A tyrosine on a β-strand, offering both an aromatic face and a hydroxyl, marks the binding site on this OB domain-containing protein from unclassified Acidobacteriota. The binder is a nanobody. Every structure and outcome here is computed, and none rests on binding measurements.

Target: MELLETKQSATQTTIDIVGQVKNISTREVSGVTVYCDFQDAAGKSVRVVEGQLDTDPLAPNKISTFKISTRSSPEVKRFNVTFAQIFGGRLVTKDSRKP

Starting nanobody: QVQLVESGGGPVEAGGSLRLSCAASGRFFSNHPMAWFRQAPGKEREFLSVLIASAGITSIADSVKGRFTMSRDPAKITVYLQMNGLKPEDTAVYYCAAKGKGGYYDLNEPDVYDDWGQGTQVTVSS

Backbone model:
């Protein structure tokens, strides 16, 4: 999986992460789970939110969007995104996001 | 179907340590989120930690950060909660939980977990 882009937006009550991921493998993937680890300024995990791709199954070389939402929390300063299949094992992620 | 069995609880003196174990049986894969919760008498179930081995994520609640550590045996489907510097306020029933179905979920919330152990009592004397 190749993580192409994430965009964070926040209100007083919610934090939203919207992103795009590409299947760079030669095989269709199904049941992809998205984990967003929301972290404090020190990089320590505050909350983990599970989500799913908007496109399932995801064919080779196709792009899916995803959205993760959680409650706003003053200690959340960072986030990290990981992809996995609960029954199919770990998906290696290439991070191609620009700063 | 997944069955979870906690062990390692019991009485312990304040300042002491315990290591809780949670063994999974049935069809269970290491990439399931697994969590520890506790419930003191008259209180709601409190999130302690979650581990998602496939994602390389471990989250520990602030209330026990620095004292409790969650880990996994890479050779078996067993997770541990190492508890150090125990205090009387840590007295509770400790529960292991596992999530089997995908979706949109806050993994710190007890309602999102599909499978629960029966719990193990930890009693910390002053």
């Amino acid at each position: 999986m190749e993580l192409l882009e994430t965009k964070q937006s926040a209100t007083q009550t919610t934090i939203d992460i919207v992103g795009q991921v590409k299947n760079i493998s030669t095989r269709e993937v199904s049941g992809v789970t998205v984990y967003c680890d929301f972290q404090d300024a020190a990089g320590k995990s505050v909350r983990v939110v599970e989500g799913q791709l908007d496109t399932d199954p995801l064919a080779p070389n196709k792009i899916s969007t995803f959205k993760i939402s959680t409650r706003s929390s003053p200690e959340v300063k960072r986030f990290n995104v990981t992809f996995a299949q609960i029954f199919g094992g770990r998906l290696v992620t290439k991070d191609s996001r620009k700063p | 179907q997944v069955q979870l069995v906690e062990s390692g609880g019991g009485p312990v003196e304040a300042g002491g340590s315990l290591r809780l174990s949670c063994a999974a049986s049935g069809r269970f894969f290491s990439n399931h989120p697994m969590a520890w919760f506790r419930q003191a008498p008259g209180k709601e179930r409190e999130f302690l930690s979650v581990l998602i081995a496939s994602a390389g994520i471990t989250s520990i609640a602030d209330s026990v950060k620095g004292r409790f550590t969650m880990s996994r045996d890479p050779a078996k489907i067993t997770v541990y909660l190492q508890m150090n510097g125990l205090k009387p306020e840590d007295t509770a029933v400790y529960y292991c939980a596992a999530k089997g179905k995908g979706g949109y979920y806050d993994l710190n919330e007890p309602d999102v977990y599909d499978d629960w152990g029966q719990g193990t009592q930890v009693t910390v004397s002053s």

Numbering is sequential along each chain, not by an antibody scheme. Mutations are always in the binder, and each mutant is compared with the working design, the best so far.

## Mutant 1

Q: What does V112I do in CDR3?

A: It is expected to help, and joins the working design. Neither side chain holds a steady target contact. Elsewhere, binder Gly103 gains a backbone hydrogen bond to target Glu50, so the effect may be indirect, through loop shape.

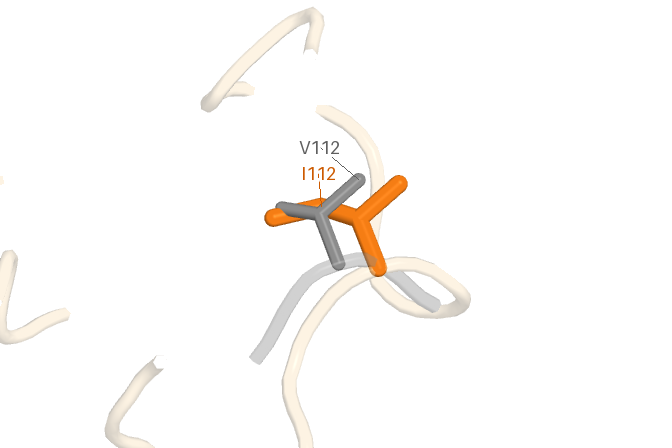
V112I, with the old side chain gray and the new orange; target residues are blue in close-ups, but none is near enough here. Dashes in these pictures mark polar contacts in a single prediction; some don't hold up in repeat predictions, and the text doesn't count them.

## Mutant 2

Q: How does Y104I+L107F fare in CDR3?

A: The calculation disfavors it. Binder Tyr104 lies against target Gly51 and Gln52, hydrogen-bonding to the latter's backbone, while isoleucine hardly reaches the target. Phe107 loses leucine's contact with target Tyr35 and its backbone pairing with Val48, and the binder shifts. Either mutation could be responsible.

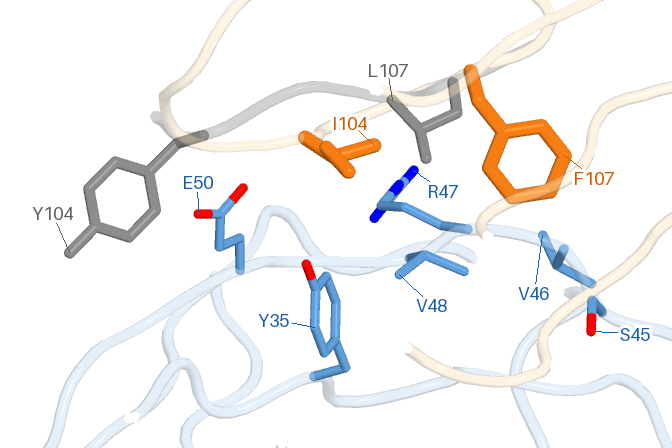
Y104I+L107F near target Tyr35, Val48 and Glu50, with the old binder overlaid on the new pose.

## Mutant 3

Q: What follows from I52R in CDR2?

A: It is expected to hurt badly. Binder Ile52 rests on target Tyr35, and with arginine no reliable pose emerges. A long, charged side chain probably cannot fit this hydrophobic spot.

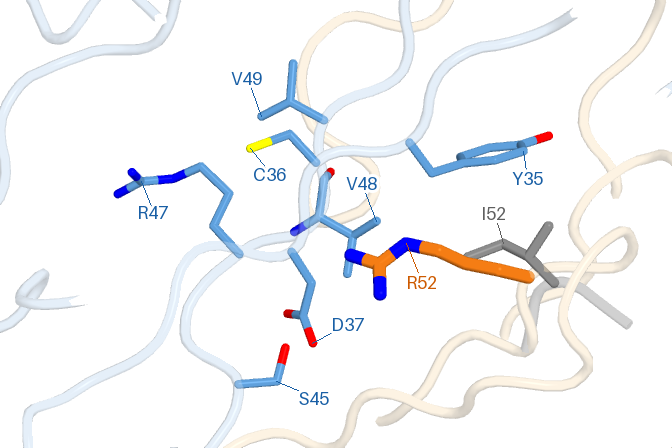
I52R overlaid on the earlier pose, near target Tyr35, Asp37 and Val48.

## Mutant 4

Q: And G102R in CDR3?

A: This mutation is favored and carried forward. Glycine only grazes the target. Arg102 reaches target Gly31, Gln52 and Ile86, hydrogen-bonds to the Val32 backbone and forms a salt bridge with Asp56. It plausibly fills vacant space, though which contact matters is unclear.

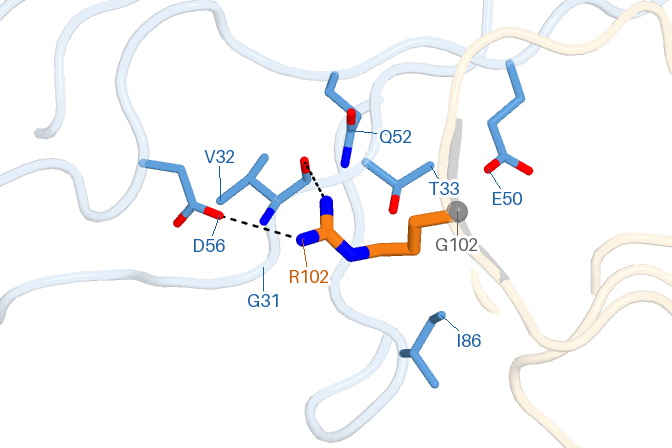
G102R with target Gly31, Val32, Gln52, Asp56 and Ile86.

## Mutant 5

Q: Does A55V in CDR2 matter?

A: The prediction hardly moves, so alanine stays. Both residues touch target Tyr35 and Thr82. Valine adds a backbone hydrogen bond to target Arg90, but contacts with Ile86 and Val48 lapse elsewhere, perhaps offsetting it.

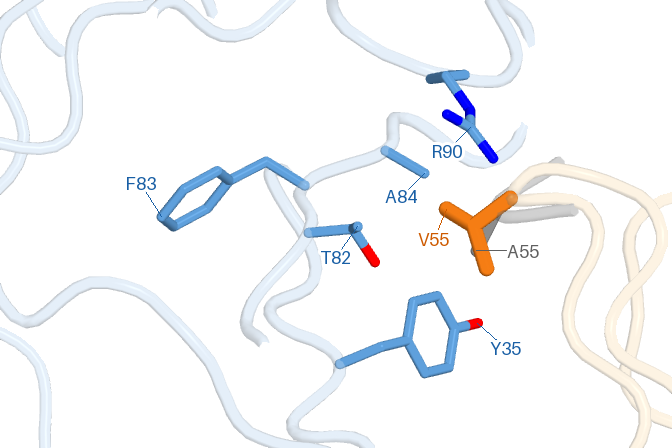
A55V with target Tyr35, Thr82 and Arg90.

## Mutant 6

Q: What about G103R in CDR3?

A: The calculation strongly disfavors it. Binder Gly103's backbone bond to target Glu50 gives way to a hydrogen bond with Thr33. Neighboring Arg102 also loses its hold on target Gly31, Val32 and Ile86. The loop may need glycine's small size or flexibility here.

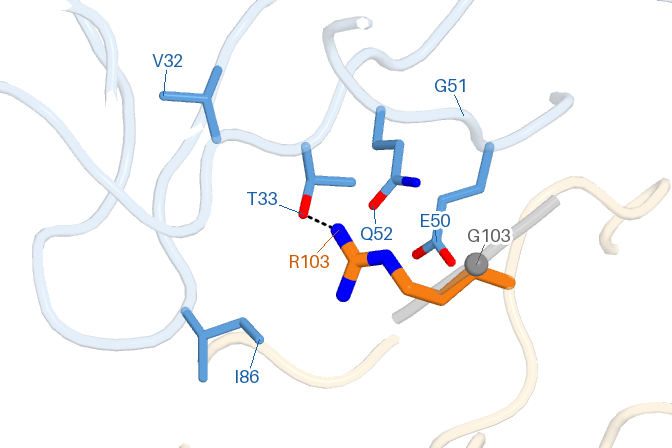
G103R with target Thr33, Glu50 and Ile86.

## Mutant 7

Q: What comes of H32Y+D106Q, in CDR1 and CDR3?

A: No real change is expected, and neither is kept. Tyr32 touches target Ile86 as histidine does. Gln106 trades aspartate's salt bridge with target Arg47 for hydrogen bonds to Thr70 and the Ser69 backbone, apparently an even exchange.

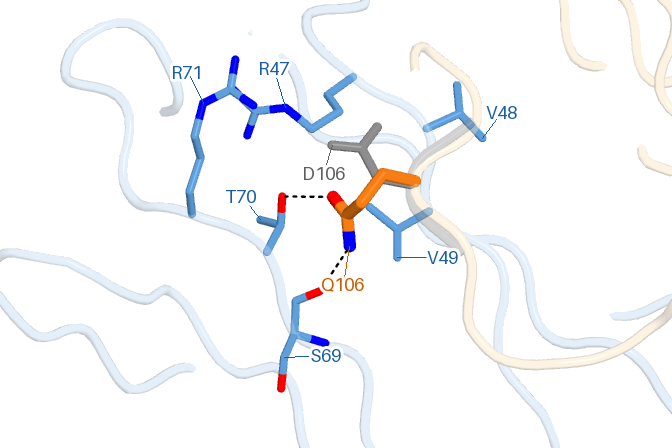
D106Q with target Arg47, Ser69 and Thr70.

## Mutant 8

Q: How does F28Y in CDR1 compare?

A: It comes out level and is set aside. Neither ring contacts the target steadily here, so the added hydroxyl has no evident partner.

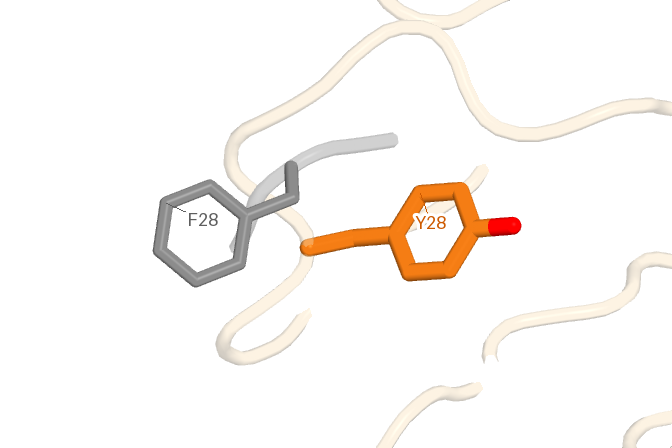
F28Y, with the old binder overlaid on the new pose and no target residue near enough to draw.

## Mutant 9

Q: What is the effect of R102L+Y105W in CDR3?

A: The pair is expected to hurt. Of arginine's contacts, Leu102 retains only target Ile86. Trp105 preserves the backbone pairing with target Glu50 but loses tyrosine's packing against it. The two effects cannot be separated.

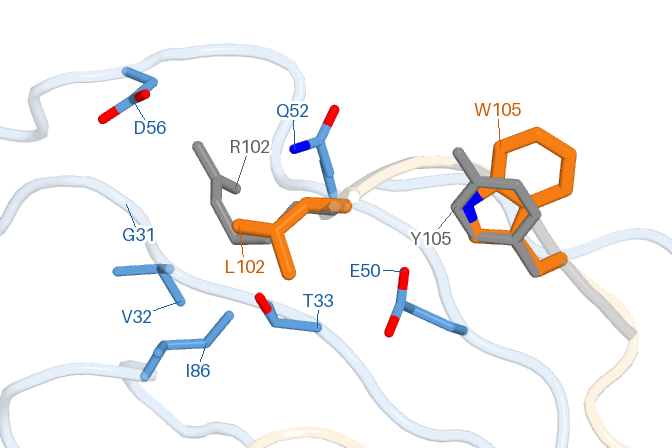
R102L+Y105W with target Glu50, Asp56 and Ile86.

## Mutant 10

Q: What happens with R102P?

A: The calculation is indifferent, and arginine stays. Proline also touches only target Ile86, so arginine's salt bridge and hydrogen bond appear dispensable. Proline might compensate by stiffening the loop, but the contacts do not explain the tie.

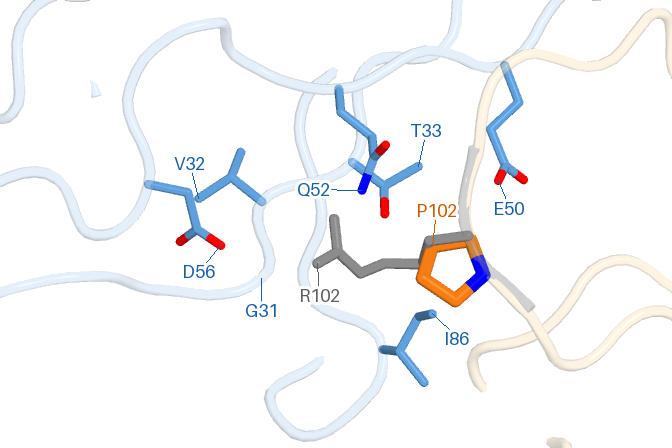
R102P with target Val32, Asp56 and Ile86.

## Mutant 11

Q: Where does G100F+Y104V in CDR3 lead?

A: To a disfavored design. Gly100 brushes target Ile86, and phenylalanine finds no steady partner. Val104 gives up tyrosine's packing on target Gly51 and Gln52 and its hydrogen bond. Shortening this residue is a plausible cause, though G100F may contribute.

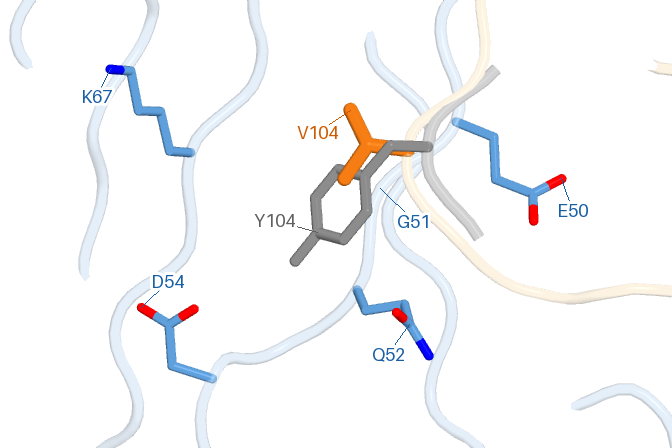
Y104V with target Glu50, Gly51 and Gln52.

## Mutant 12

Q: How does A55V+K99L, in CDR2 and CDR3, fare?

A: The calculation favors it, and both enter the working design. Val55 adds packing on target Arg90 to that on Tyr35 and Thr82. Leu99 barely reaches target Glu50, lysine's salt-bridge partner. Since A55V alone is neutral, the gain points to K99L or the combination. Lysine's charge may cost more to bury than its salt bridge repays.

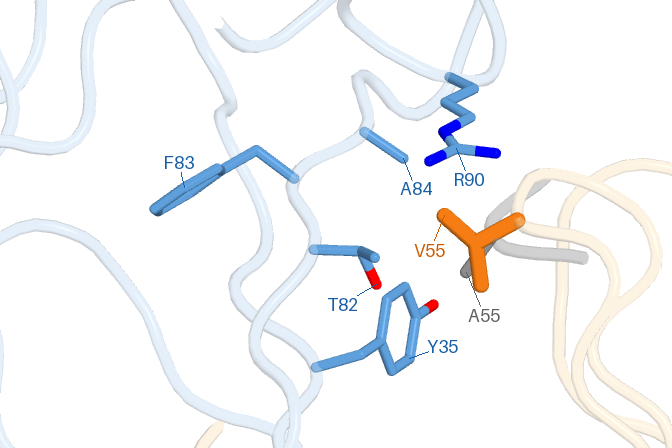
A55V with target Tyr35, Thr82 and Arg90.

## Mutant 13

Q: What does F29S+N31S do in CDR1?

A: It is expected neither to help nor to hurt, and is dropped. Unlike phenylalanine, Ser29 engages the target, at Phe87 and the Ile86 backbone. Ser31 swaps asparagine's hydrogen bond to Ile86 for bonds to target Tyr35 and Gln85. Losses elsewhere, including binder Ser54's backbone pairing with target Arg90, may cancel these gains.

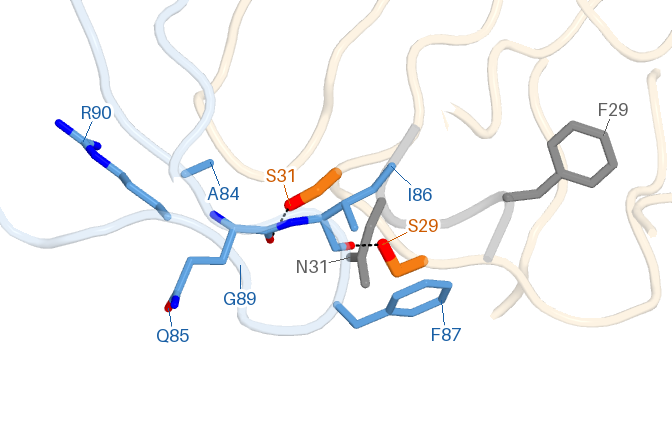
F29S+N31S with target Gln85, Ile86 and Phe87.

## Mutant 14

Q: And N31S+H32Y?

A: The predicted outcome is much the same, so the working design stands. Old and new residues alike lean on target Ile86, and serine preserves the hydrogen bond to its backbone.

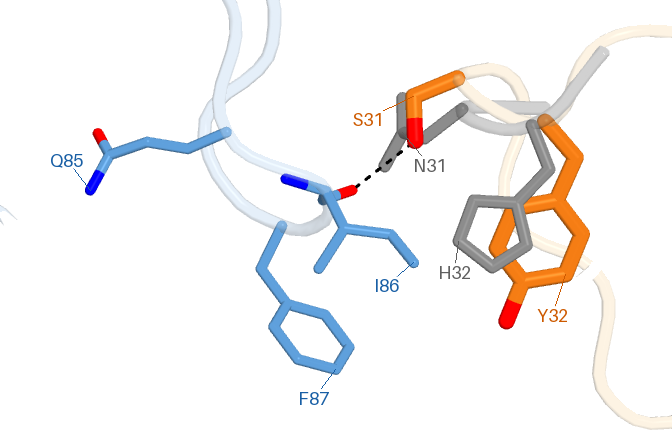
N31S+H32Y with target Gln85, Ile86 and Phe87.

## Mutant 15

Q: What does N31S do alone?

A: It makes little predicted difference and is not adopted. Serine keeps both of asparagine's contacts with target Ile86 and adds a backbone hydrogen bond to target Tyr35, while binder Ser54 loses its pairing with target Arg90. Either small polar residue seems to suit.

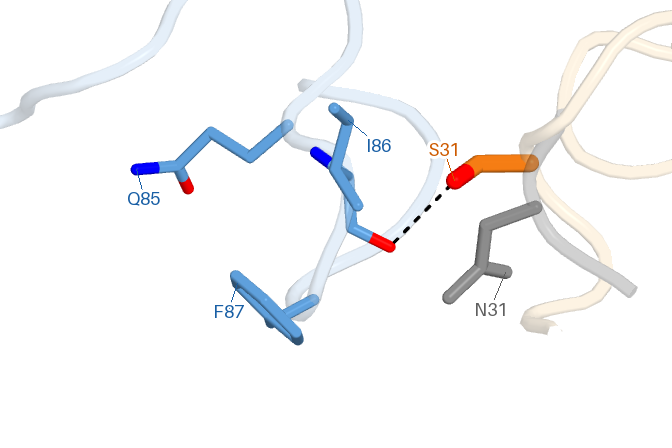
N31S with target Gln85, Ile86 and Phe87.

## Mutant 16

Q: What is expected of Y104N in CDR3?

A: It is expected to hurt. Asparagine only skims target Glu50, Gly51 and Gln52, losing tyrosine's packing and hydrogen bond. This mutant isolates the position and suggests that polarity cannot replace a long, flat ring, which suits the open surface over a glycine.

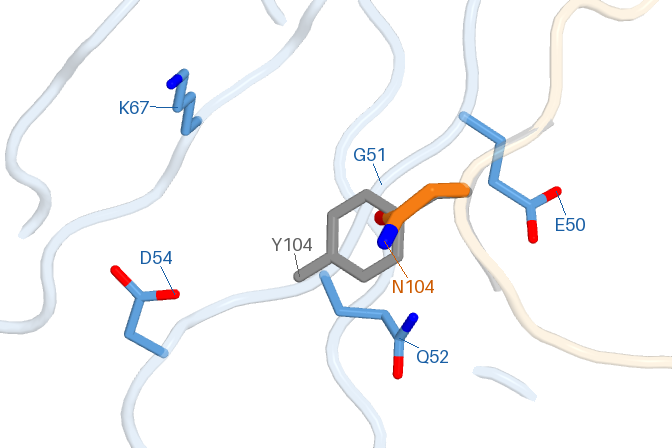
Y104N with target Glu50, Gly51 and Gln52.

## Mutant 17

Q: What does F29S do alone?

A: The calculation has no preference, and phenylalanine remains. Binder Phe29 has no steady target contact and serine merely grazes target Ile86, so little seems at stake.

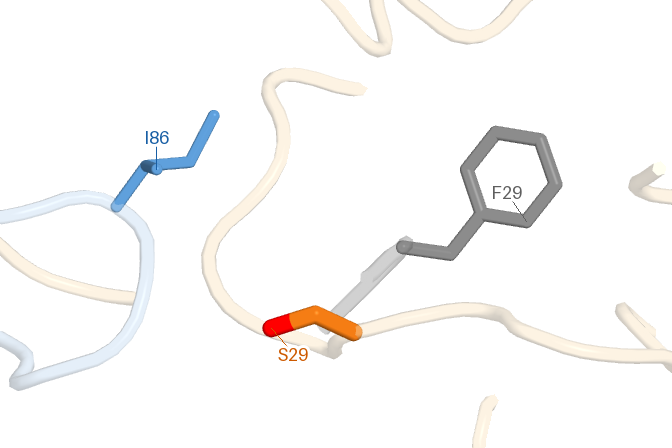
F29S with target Ile86.

## The resulting design

The best design carries A55V+K99L+G102R+V112I. The calculation favors it far above the start, with moderate confidence in the predicted interface.

Final nanobody: QVQLVESGGGPVEAGGSLRLSCAASGRFFSNHPMAWFRQAPGKEREFLSVLIASVGITSIADSVKGRFTMSRDPAKITVYLQMNGLKPEDTAVYYCAALGKRGYYDLNEPDIYDDWGQGTQVTVSS

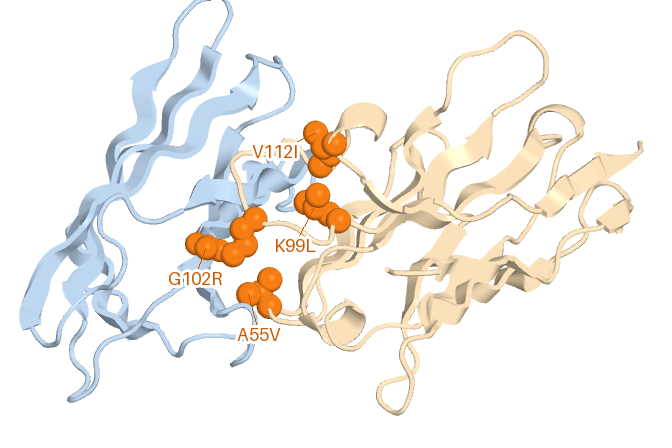
The final complex, target pale blue and binder pale orange, with mutated side chains as orange spheres.

## What the target wants

The predictions favor a CDR3 that runs along the target strand from Val48 to Gln52. Binder Tyr105 and Leu107 pair backbones with it, Gly103 adds a hydrogen bond, and Tyr104 lays its ring over target Gly51 and Gln52. Around target Tyr35, they favor aliphatic side chains: binder Ile52, Val55 and Leu107.

Near target Ile86, binder position 102 does best with arginine or proline, and position 31 accepts asparagine or serine. Leucine at 99, tested only alongside Val55, is preferred to lysine despite the lost salt bridge. Isoleucine at 112 is favored without touching the target.

The predictions argue most strongly against arginine at binder positions 52 and 103, and also against shortening Tyr104. The CDR1 mutations tried offer no predicted gain, even when they add contacts.